# Editing a minibinder against a DUF1905 domain-containing protein

The target is a DUF1905 domain-containing protein: MDRLHYRITAALWLYQGKAAWHFLTLPKAESDEIRFFSRDKRSAWGSLRVTATIGDTTWNTSLFPDSKLGAYVLPVKAEVRRRENIGAGDMVTVALEIAV

The starting binder is: MSEEEYKKFKKMLKEMKKAIKKKNIDPSIKLIYYILKDLLENGEADDEEYPKVIEELYKIIMQ

This is the structural model for those sequences.
Amino acid sequence: MDRLHYRITAALWLYQGKAAWHFLTLPKAESDEIRFFSRDKRSAWGSLRVTATIGDTTWNTSLFPDSKLGAYVLPVKAEVRRRENIGAGDMVTVALEIAV
Amino acid sequence: MSEEEYKKFKKMLKEMKKAIKKKNIDPSIKLIYYILKDLLENGEADDEEYPKVIEELYKIIMQ
Repeated sequence: MDRLHYRITAALWLYQGKAAWHFLTLPKAESDEIRFFSRDKRSAWGSLRVTATIGDTTWNTSLFPDSKLGAYVLPVKAEVRRRENIGAGDMVTVALEIAV
Repeated sequence: MSEEEYKKFKKMLKEMKKAIKKKNIDPSIKLIYYILKDLLENGEADDEEYPKVIEELYKIIMQ
């Protein structure tokens, strides 16, 4: 089984509109590579299941394409943020494992 | 989350899906919809943040 592995550091940001959520944006280069190798694994709307680790917390989630950025975003749910004591504006390192 | 809450949120997602097909919804709003759908379908929705966000999103989309 083929797996891609990434370690990315990015600022955690909060979507400023109503119905707010927290995200990490993957760099374009990593996003392009993931998109190229994951063609058979993406959902109909372009999302891709991943296993993410921040600090000591590992969870399953998805990458979502953000058409304005031309990159993937990773949602970071409240449980993870509380356990790792991170918030908007923090530089966060995430390890991603992706089956392709 | 309870079985009743799960069924409620599934119904809300179905209604929003229909509205998204009929309306020209802002891409940032559709992104949140897909995240909420993904979290619920994979059993990853929490009891605190998820309900607040889906209720707010529902108001935005269904108006």

All structures and binding changes here are computed predictions, not measurements.

## 1. I29L/L36N/D38E

For predicted binding, is the I29L/L36N/D38E variant an upgrade or a downgrade? An upgrade, so it becomes the parent, the design on which further edits are made.

All three edits sit in binder helix 2. E38 gives up aspartate's salt bridge to target R49 but hydrogen-bonds to target S47 as well as S62, perhaps through its longer reach. N36 eases off target W21, which binder I32 now meets, while position 29 still grazes target Y15. No edit can be credited alone.

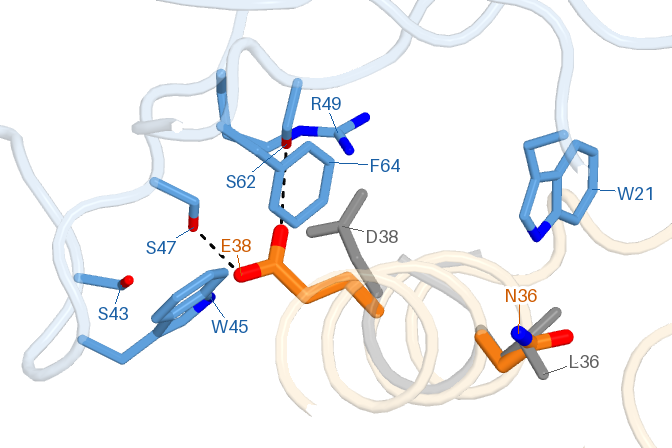
D38E and L36N near target W21, S47, R49 and S62, with old side chains gray, new ones orange and target residues blue. Dashes in these pictures mark polar contacts in a single prediction; the text goes by what most predictions agree on, which may be fewer bonds.

## 2. Y6K/I25L/A45P

Is Y6K/I25L/A45P harmful or helpful to the modelled complex? Very harmful; the parent stays.

Neither binder position 6, in helix 1, nor loop positions 25 and 45 steadily touch the target, before or after. Yet binder L31 loses target F64, and binder E49 loses target W21 and its hydrogen bond to A78, suggesting an indirect effect on the binder's shape.

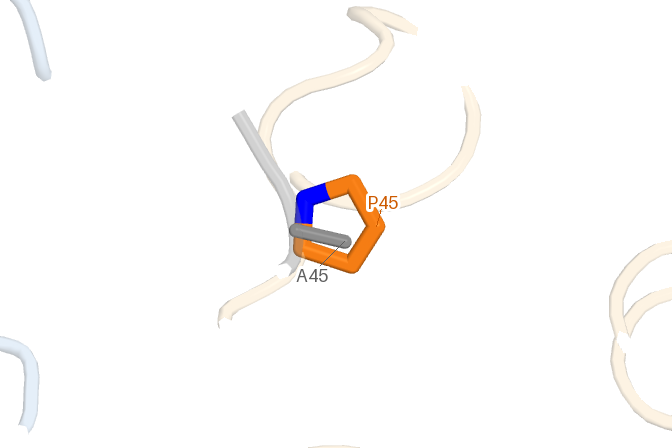
A45P, with no target residue close enough to draw.

## 3. N36L/Y50F/K52E

Does N36L/Y50F/K52E retain less predicted affinity than the parent? Yes, it retains less and is dropped.

L36 restores packing against target W21, but binder I32, I35 and E49 lose that ring, possibly a poor trade. In helix 3, position 50 still only brushes it, and 52 stays off the interface.

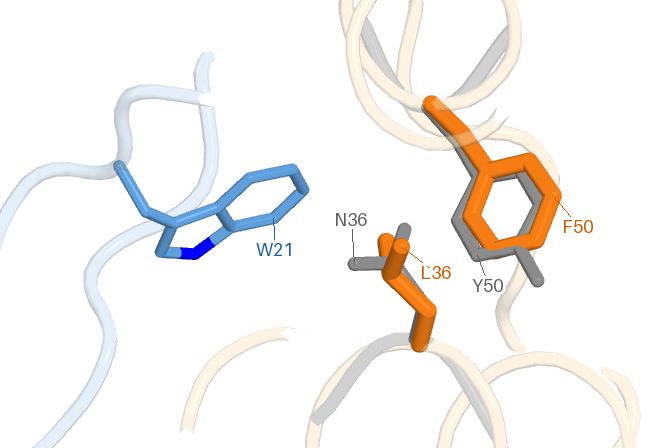
N36L and Y50F beside target W21.

## 4. L29S/L31H/L57K

Is L29S/L31H/L57K a predicted upgrade or downgrade? A large downgrade, discarded with no reliable binding arrangement.

In the parent, L31 rests against target F64 and V73, L57 in helix 3 meets target A19, and L29 grazes target Y15. Making all three leucines polar plausibly costs hydrophobic packing.

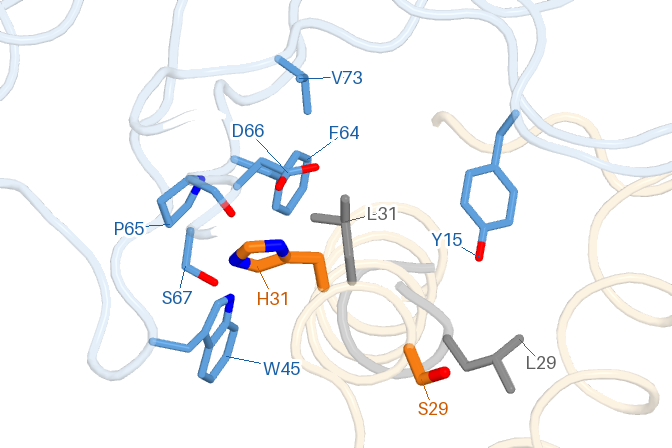
L31H and L29S near target Y15, F64 and V73.

## 5. Y34W/I35F/N42E

Does Y34W/I35F/N42E harm or help the predicted complex? It does great harm, leaving the binder's placement uncertain, and is not kept.

On the parent's helix 2, I35 nestles among target W21, F23, F64 and P75, Y34 leans on target W45, and N42 skims target R49. Larger rings may crowd this face.

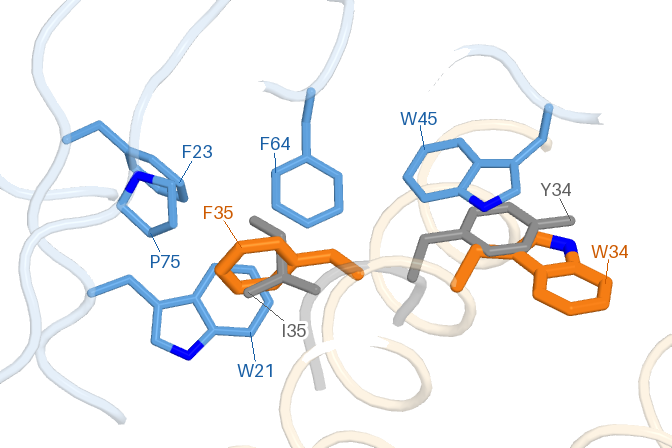
I35F and Y34W among target W21, F23, W45, F64 and P75.

## 6. D26V

Does D26V retain less computed affinity than the parent? Yes, far less, so D26 stays.

This loop aspartate forms a salt bridge with target K68, whereas valine makes no lasting target contact. Binder E49 and E56 also lose target W21 and A19, respectively. The charge pair may help seat the whole binder.

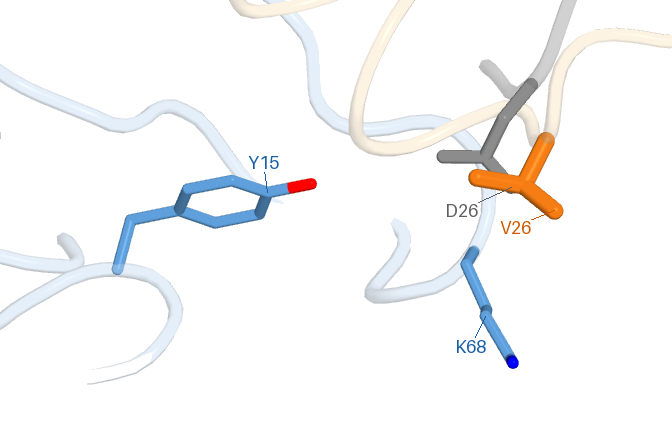
D26V near target Y15 and K68.

## 7. I35V

For modelled binding, is I35V an upgrade or a downgrade? An upgrade, and the new parent.

Valine is one carbon smaller yet still touches target W21, F23, F64 and P75. Binder N36 and Y50 now settle against target W21, and binder N42 against target R49. The smaller side chain probably lets its neighbors draw closer.

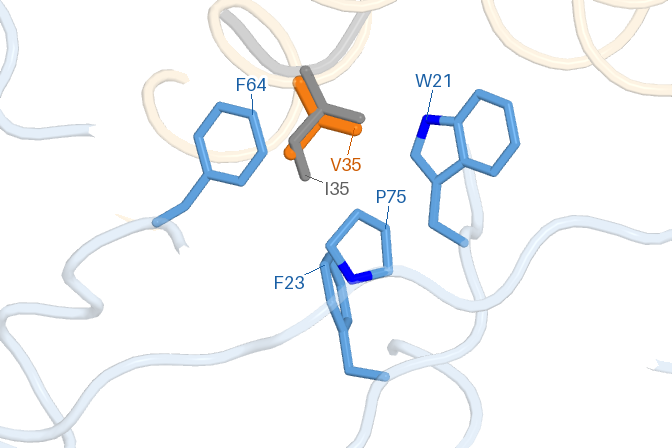
I35V among target W21, F23, F64 and P75.

## 8. L31G/L39Y/E49K

Is L31G/L39Y/E49K harmful or helpful in the prediction? Very harmful, with no dependable docking; the parent stands.

Binder E49, in helix 3, normally hydrogen-bonds to the backbone of target A78 and pairs with target R81, which would likely repel lysine. Glycine removes the side chain touching target F64, D66 and V73, while tyrosine adds bulk beside target W21. Any of these could contribute.

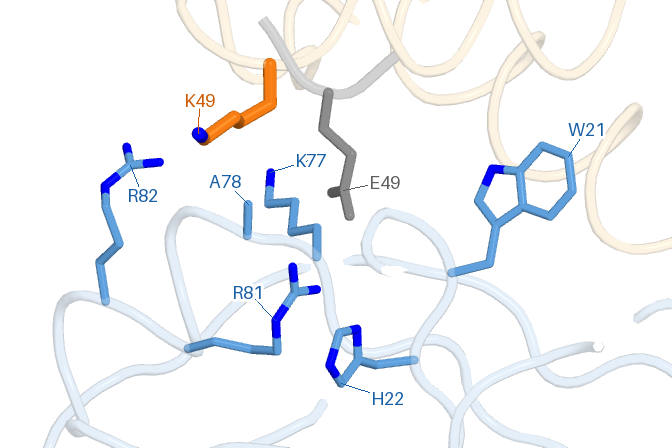
E49K near target W21, A78, R81 and R82.

## 9. Y34N/N36L/V53I

Is Y34N/N36L/V53I expected to retain less affinity than the parent? Yes, and it is set aside.

The edited positions keep their target partners: W45 and F64 for 34, W21 for 36, and A19 and W21 for 53 in helix 3. The cost may lie elsewhere, as binder S28, I32 and K37 lose target K68, W21 and W45, respectively.

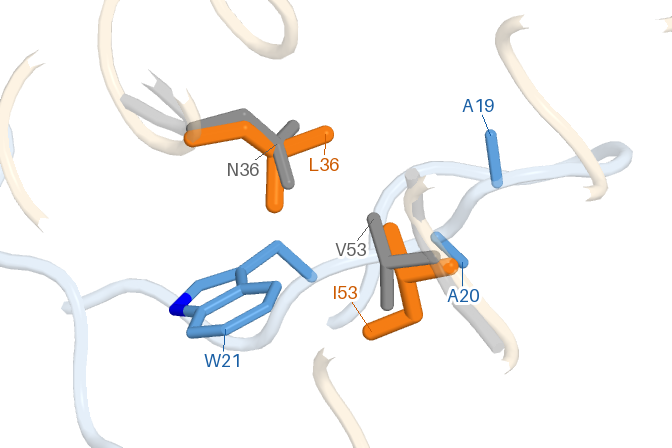
V53I and N36L beside target A19, A20 and W21.

## 10. S28D/L31R/L39H

Does S28D/L31R/L39H upgrade or downgrade predicted binding? It upgrades it, and all three helix 2 edits carry forward.

D28 turns a hydrogen bond with target K68 into a salt bridge, despite the like charge of target D66 nearby. R31 pairs with that aspartate and hydrogen-bonds to the backbone of target P65, while lying against target F23 and F64. Arginine's long stem and charged tip seem suited to this mixed surface.

H39 trades packing against target W21 for a hydrogen bond to target T61, and binder E38 gains a salt bridge with target R49. The gain belongs to the edits as a set.

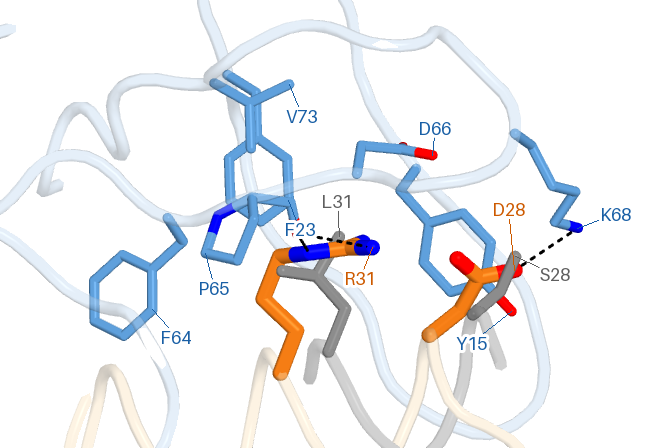
L31R and S28D near target F23, F64, P65, D66 and K68.

## 11. R31E/N42D/D46A

Is R31E/N42D/D46A harmful or helpful to the computed complex? Severely harmful; no trustworthy arrangement emerges, and the parent remains.

E31 would put negative charge beside target D66, and A46 cannot keep the binder loop's salt bridge with target K77. Both seem likelier causes than the edit at 42, which hardly reaches target R49 in the parent.

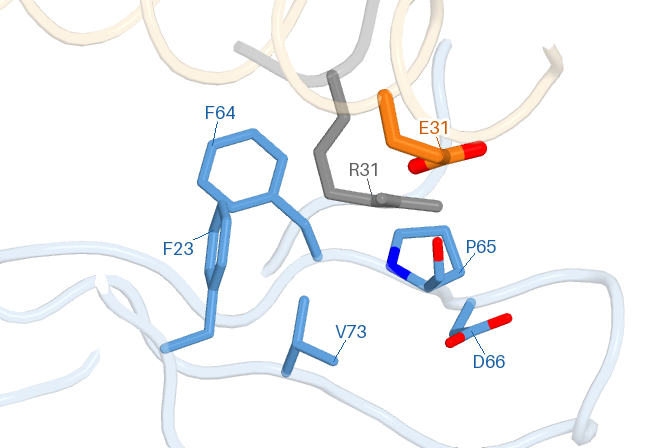
R31E near target F64, P65 and D66.

## 12. R31D/I32L/V53W

Does R31D/I32L/V53W retain less modelled affinity than the parent? Yes, far less; it cannot be placed reliably and is dropped.

Again an acid replaces the partner of target D66. I32L also reshapes a side chain fitted against target Y15, A19, A20 and W21, and V53W adds bulk beside that tryptophan, so repulsion and crowding are both plausible.

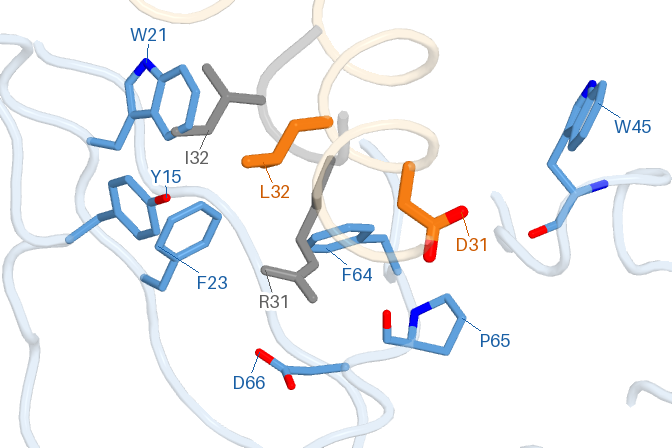
R31D and I32L near target Y15, W21 and D66.

## 13. D28R

For predicted binding, is D28R an upgrade or a downgrade? A downgrade, so D28 stays.

Arginine keeps contact with target Y15 but switches the salt bridge from target K68 to D66. Binder R31 loses target F23 and its hydrogen bond to P65, suggesting that the two arginines compete around one aspartate.

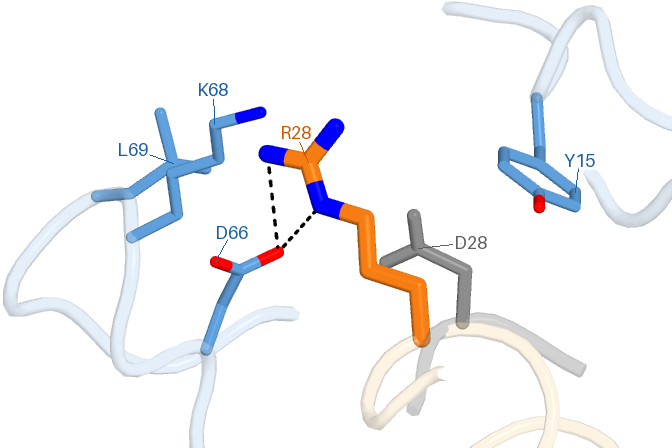
D28R near target Y15, D66 and K68.

## 14. D28K/Y34N/H39E

Is D28K/Y34N/H39E predicted to harm or help the complex? To harm it greatly, so the parent stands.

K28 touches target Y15 but forms no salt bridge, E39 loses the hydrogen bond to target T61, and N34 still meets target W45. As with D28R, binder R31 loses target F23 and P65, hinting that positive charge at 28 unsettles it.

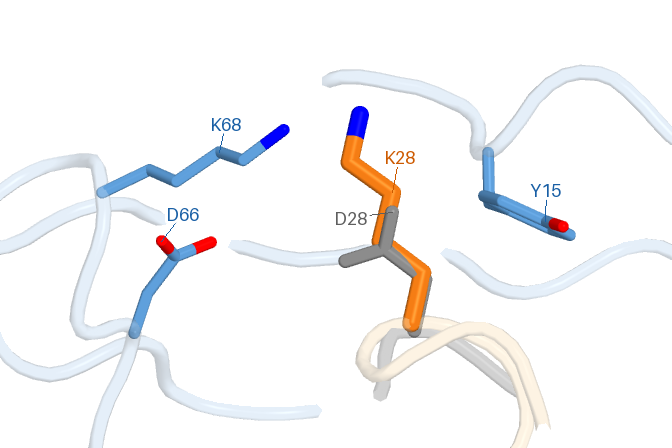
D28K near target Y15, D66 and K68.

## 15. V35W

Does V35W retain less predicted affinity than the parent? Yes, far less; valine stays.

Tryptophan keeps target W21, F64 and P75 and adds F23, but binder R31 loses its packing against target F23 and D66 and its hydrogen bond to P65. Since valine also beats isoleucine, space here appears limited.

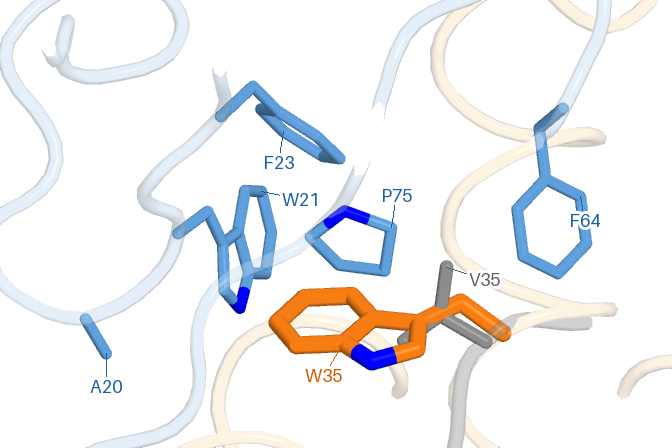
V35W among target W21, F23, F64 and P75.

## 16. L29R/E38M/Y50W

Is L29R/E38M/Y50W an upgrade or a downgrade for computed binding? A large downgrade, without a credible docked structure, and it is discarded.

Methionine cannot reproduce binder E38's hydrogen bonds to target W45, S47 and S62 or its salt bridge with R49. That is a likely cause, though the other edits also alter residues touching target A19 (position 29) and W21 and K77 (position 50).

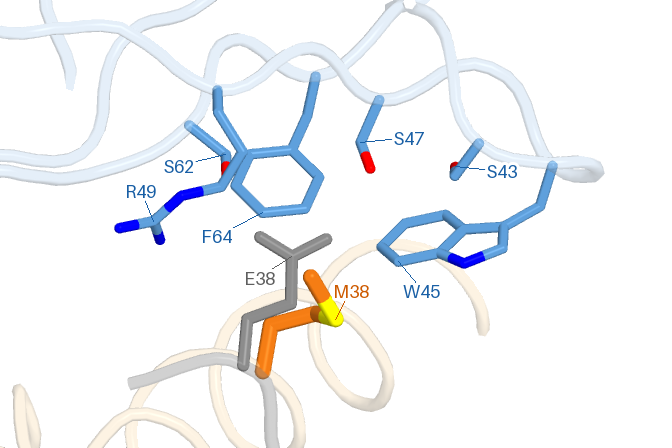
E38M near target W45, S47, R49 and S62.

## 17. E48I

Is E48I harmful or helpful to the modelled complex? Neither; it is roughly neutral, and the parent stays.

This helix 3 glutamate only skims target A78, and isoleucine finds no steady partner, so little seems at stake.

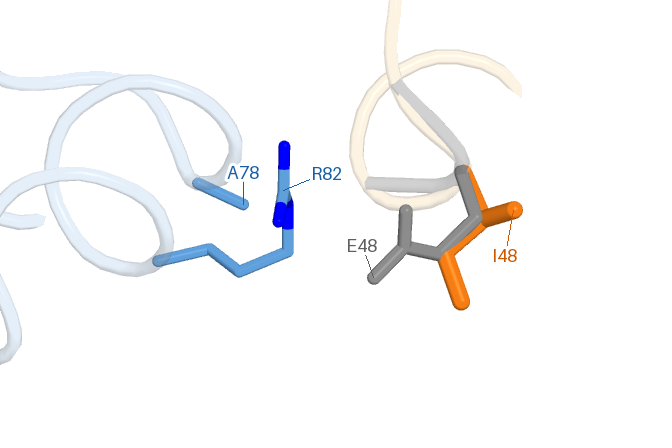
E48I near target A78 and R82.

## 18. I32E/N36F/E44S

Does I32E/N36F/E44S retain less expected affinity than the parent? Yes, far less, and it is not kept.

E32 hydrogen-bonds to target W21 and the K18 backbone but leaves A19 and A20. In the loop, S44 hydrogen-bonds to target K77 but forfeits the salt bridge with R49, while F36 still meets target W21. The binder shifts, and its R31 and E38 lose hydrogen bonds to target P65 and W45, respectively. The new bonds apparently cannot compensate.

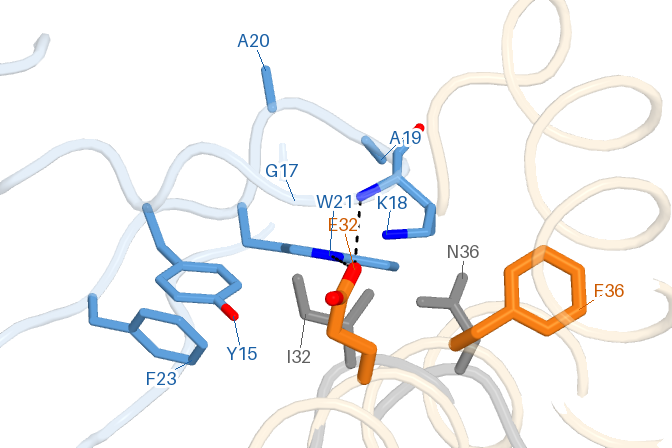
I32E and N36F near target K18, A19, A20 and W21.

## 19. L29M/Y34W/V35K

For predicted binding, is L29M/Y34W/V35K an upgrade or a downgrade? A large downgrade, with the docking unresolved; the parent remains.

K35 would bury a charge among target W21, F64 and P75, which is probably costly. The edits at 29 and 34, beside target A19 and W45, may contribute.

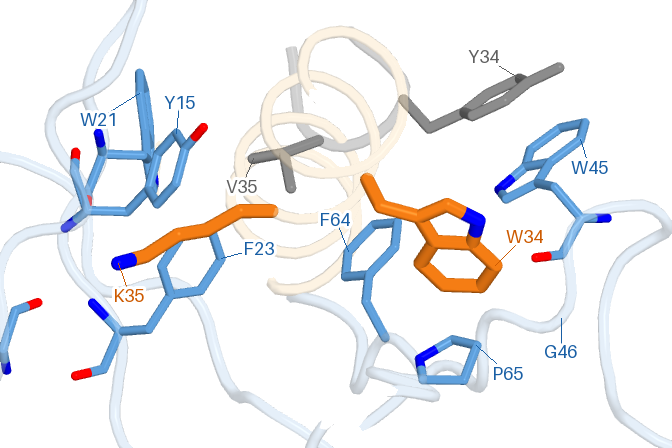
V35K and Y34W laid onto the parent's pose, near target W21, W45, F64 and P75.

## What does this target want from a binder?

The best design is variant 10, predicted to bind far better than the start through S28D/I29L/L31R/I35V/L36N/D38E/L39H: MSEEEYKKFKKMLKEMKKAIKKKNIDPDLKRIYYVNKEHLENGEADDEEYPKVIEELYKIIMQ

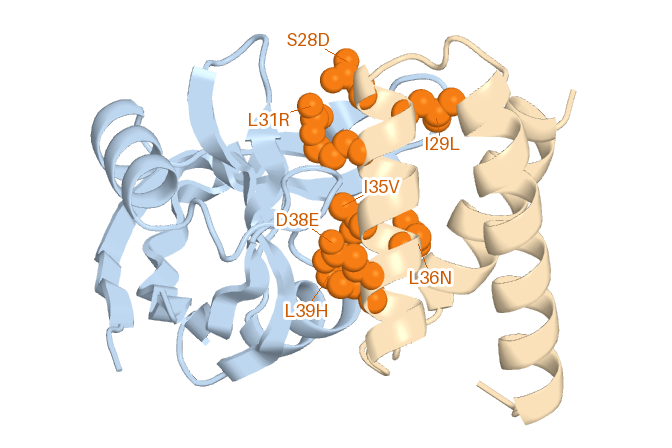
The final complex, with the target pale blue, the binder pale orange and side chains that differ from the start as orange spheres.

The predictions favor a compact hydrophobic center on binder helix 2: a small valine at 35 against target W21, F64 and P75, and isoleucine at 32 against target Y15 and A19 to W21. Binder N36, Y50 and V53 also surround that tryptophan.

Around this center, they favor matched charges. Binder R31 pairs with target D66, acids at 26 and 28 suit target K68, and E38 reaches target R49 and nearby hydrogen-bond donors. Binder E44, D46 and E49 pair with target R49, K77 and R81, respectively, while binder H39 hydrogen-bonds to target T61.

Single edits argue against bulk at 35, arginine at 28 and losing the acid at 26. Combined edits warn, less conclusively, against acids at 31 or 32, lysine at 35 or 49, leucine at 36 and a nonpolar residue at 38.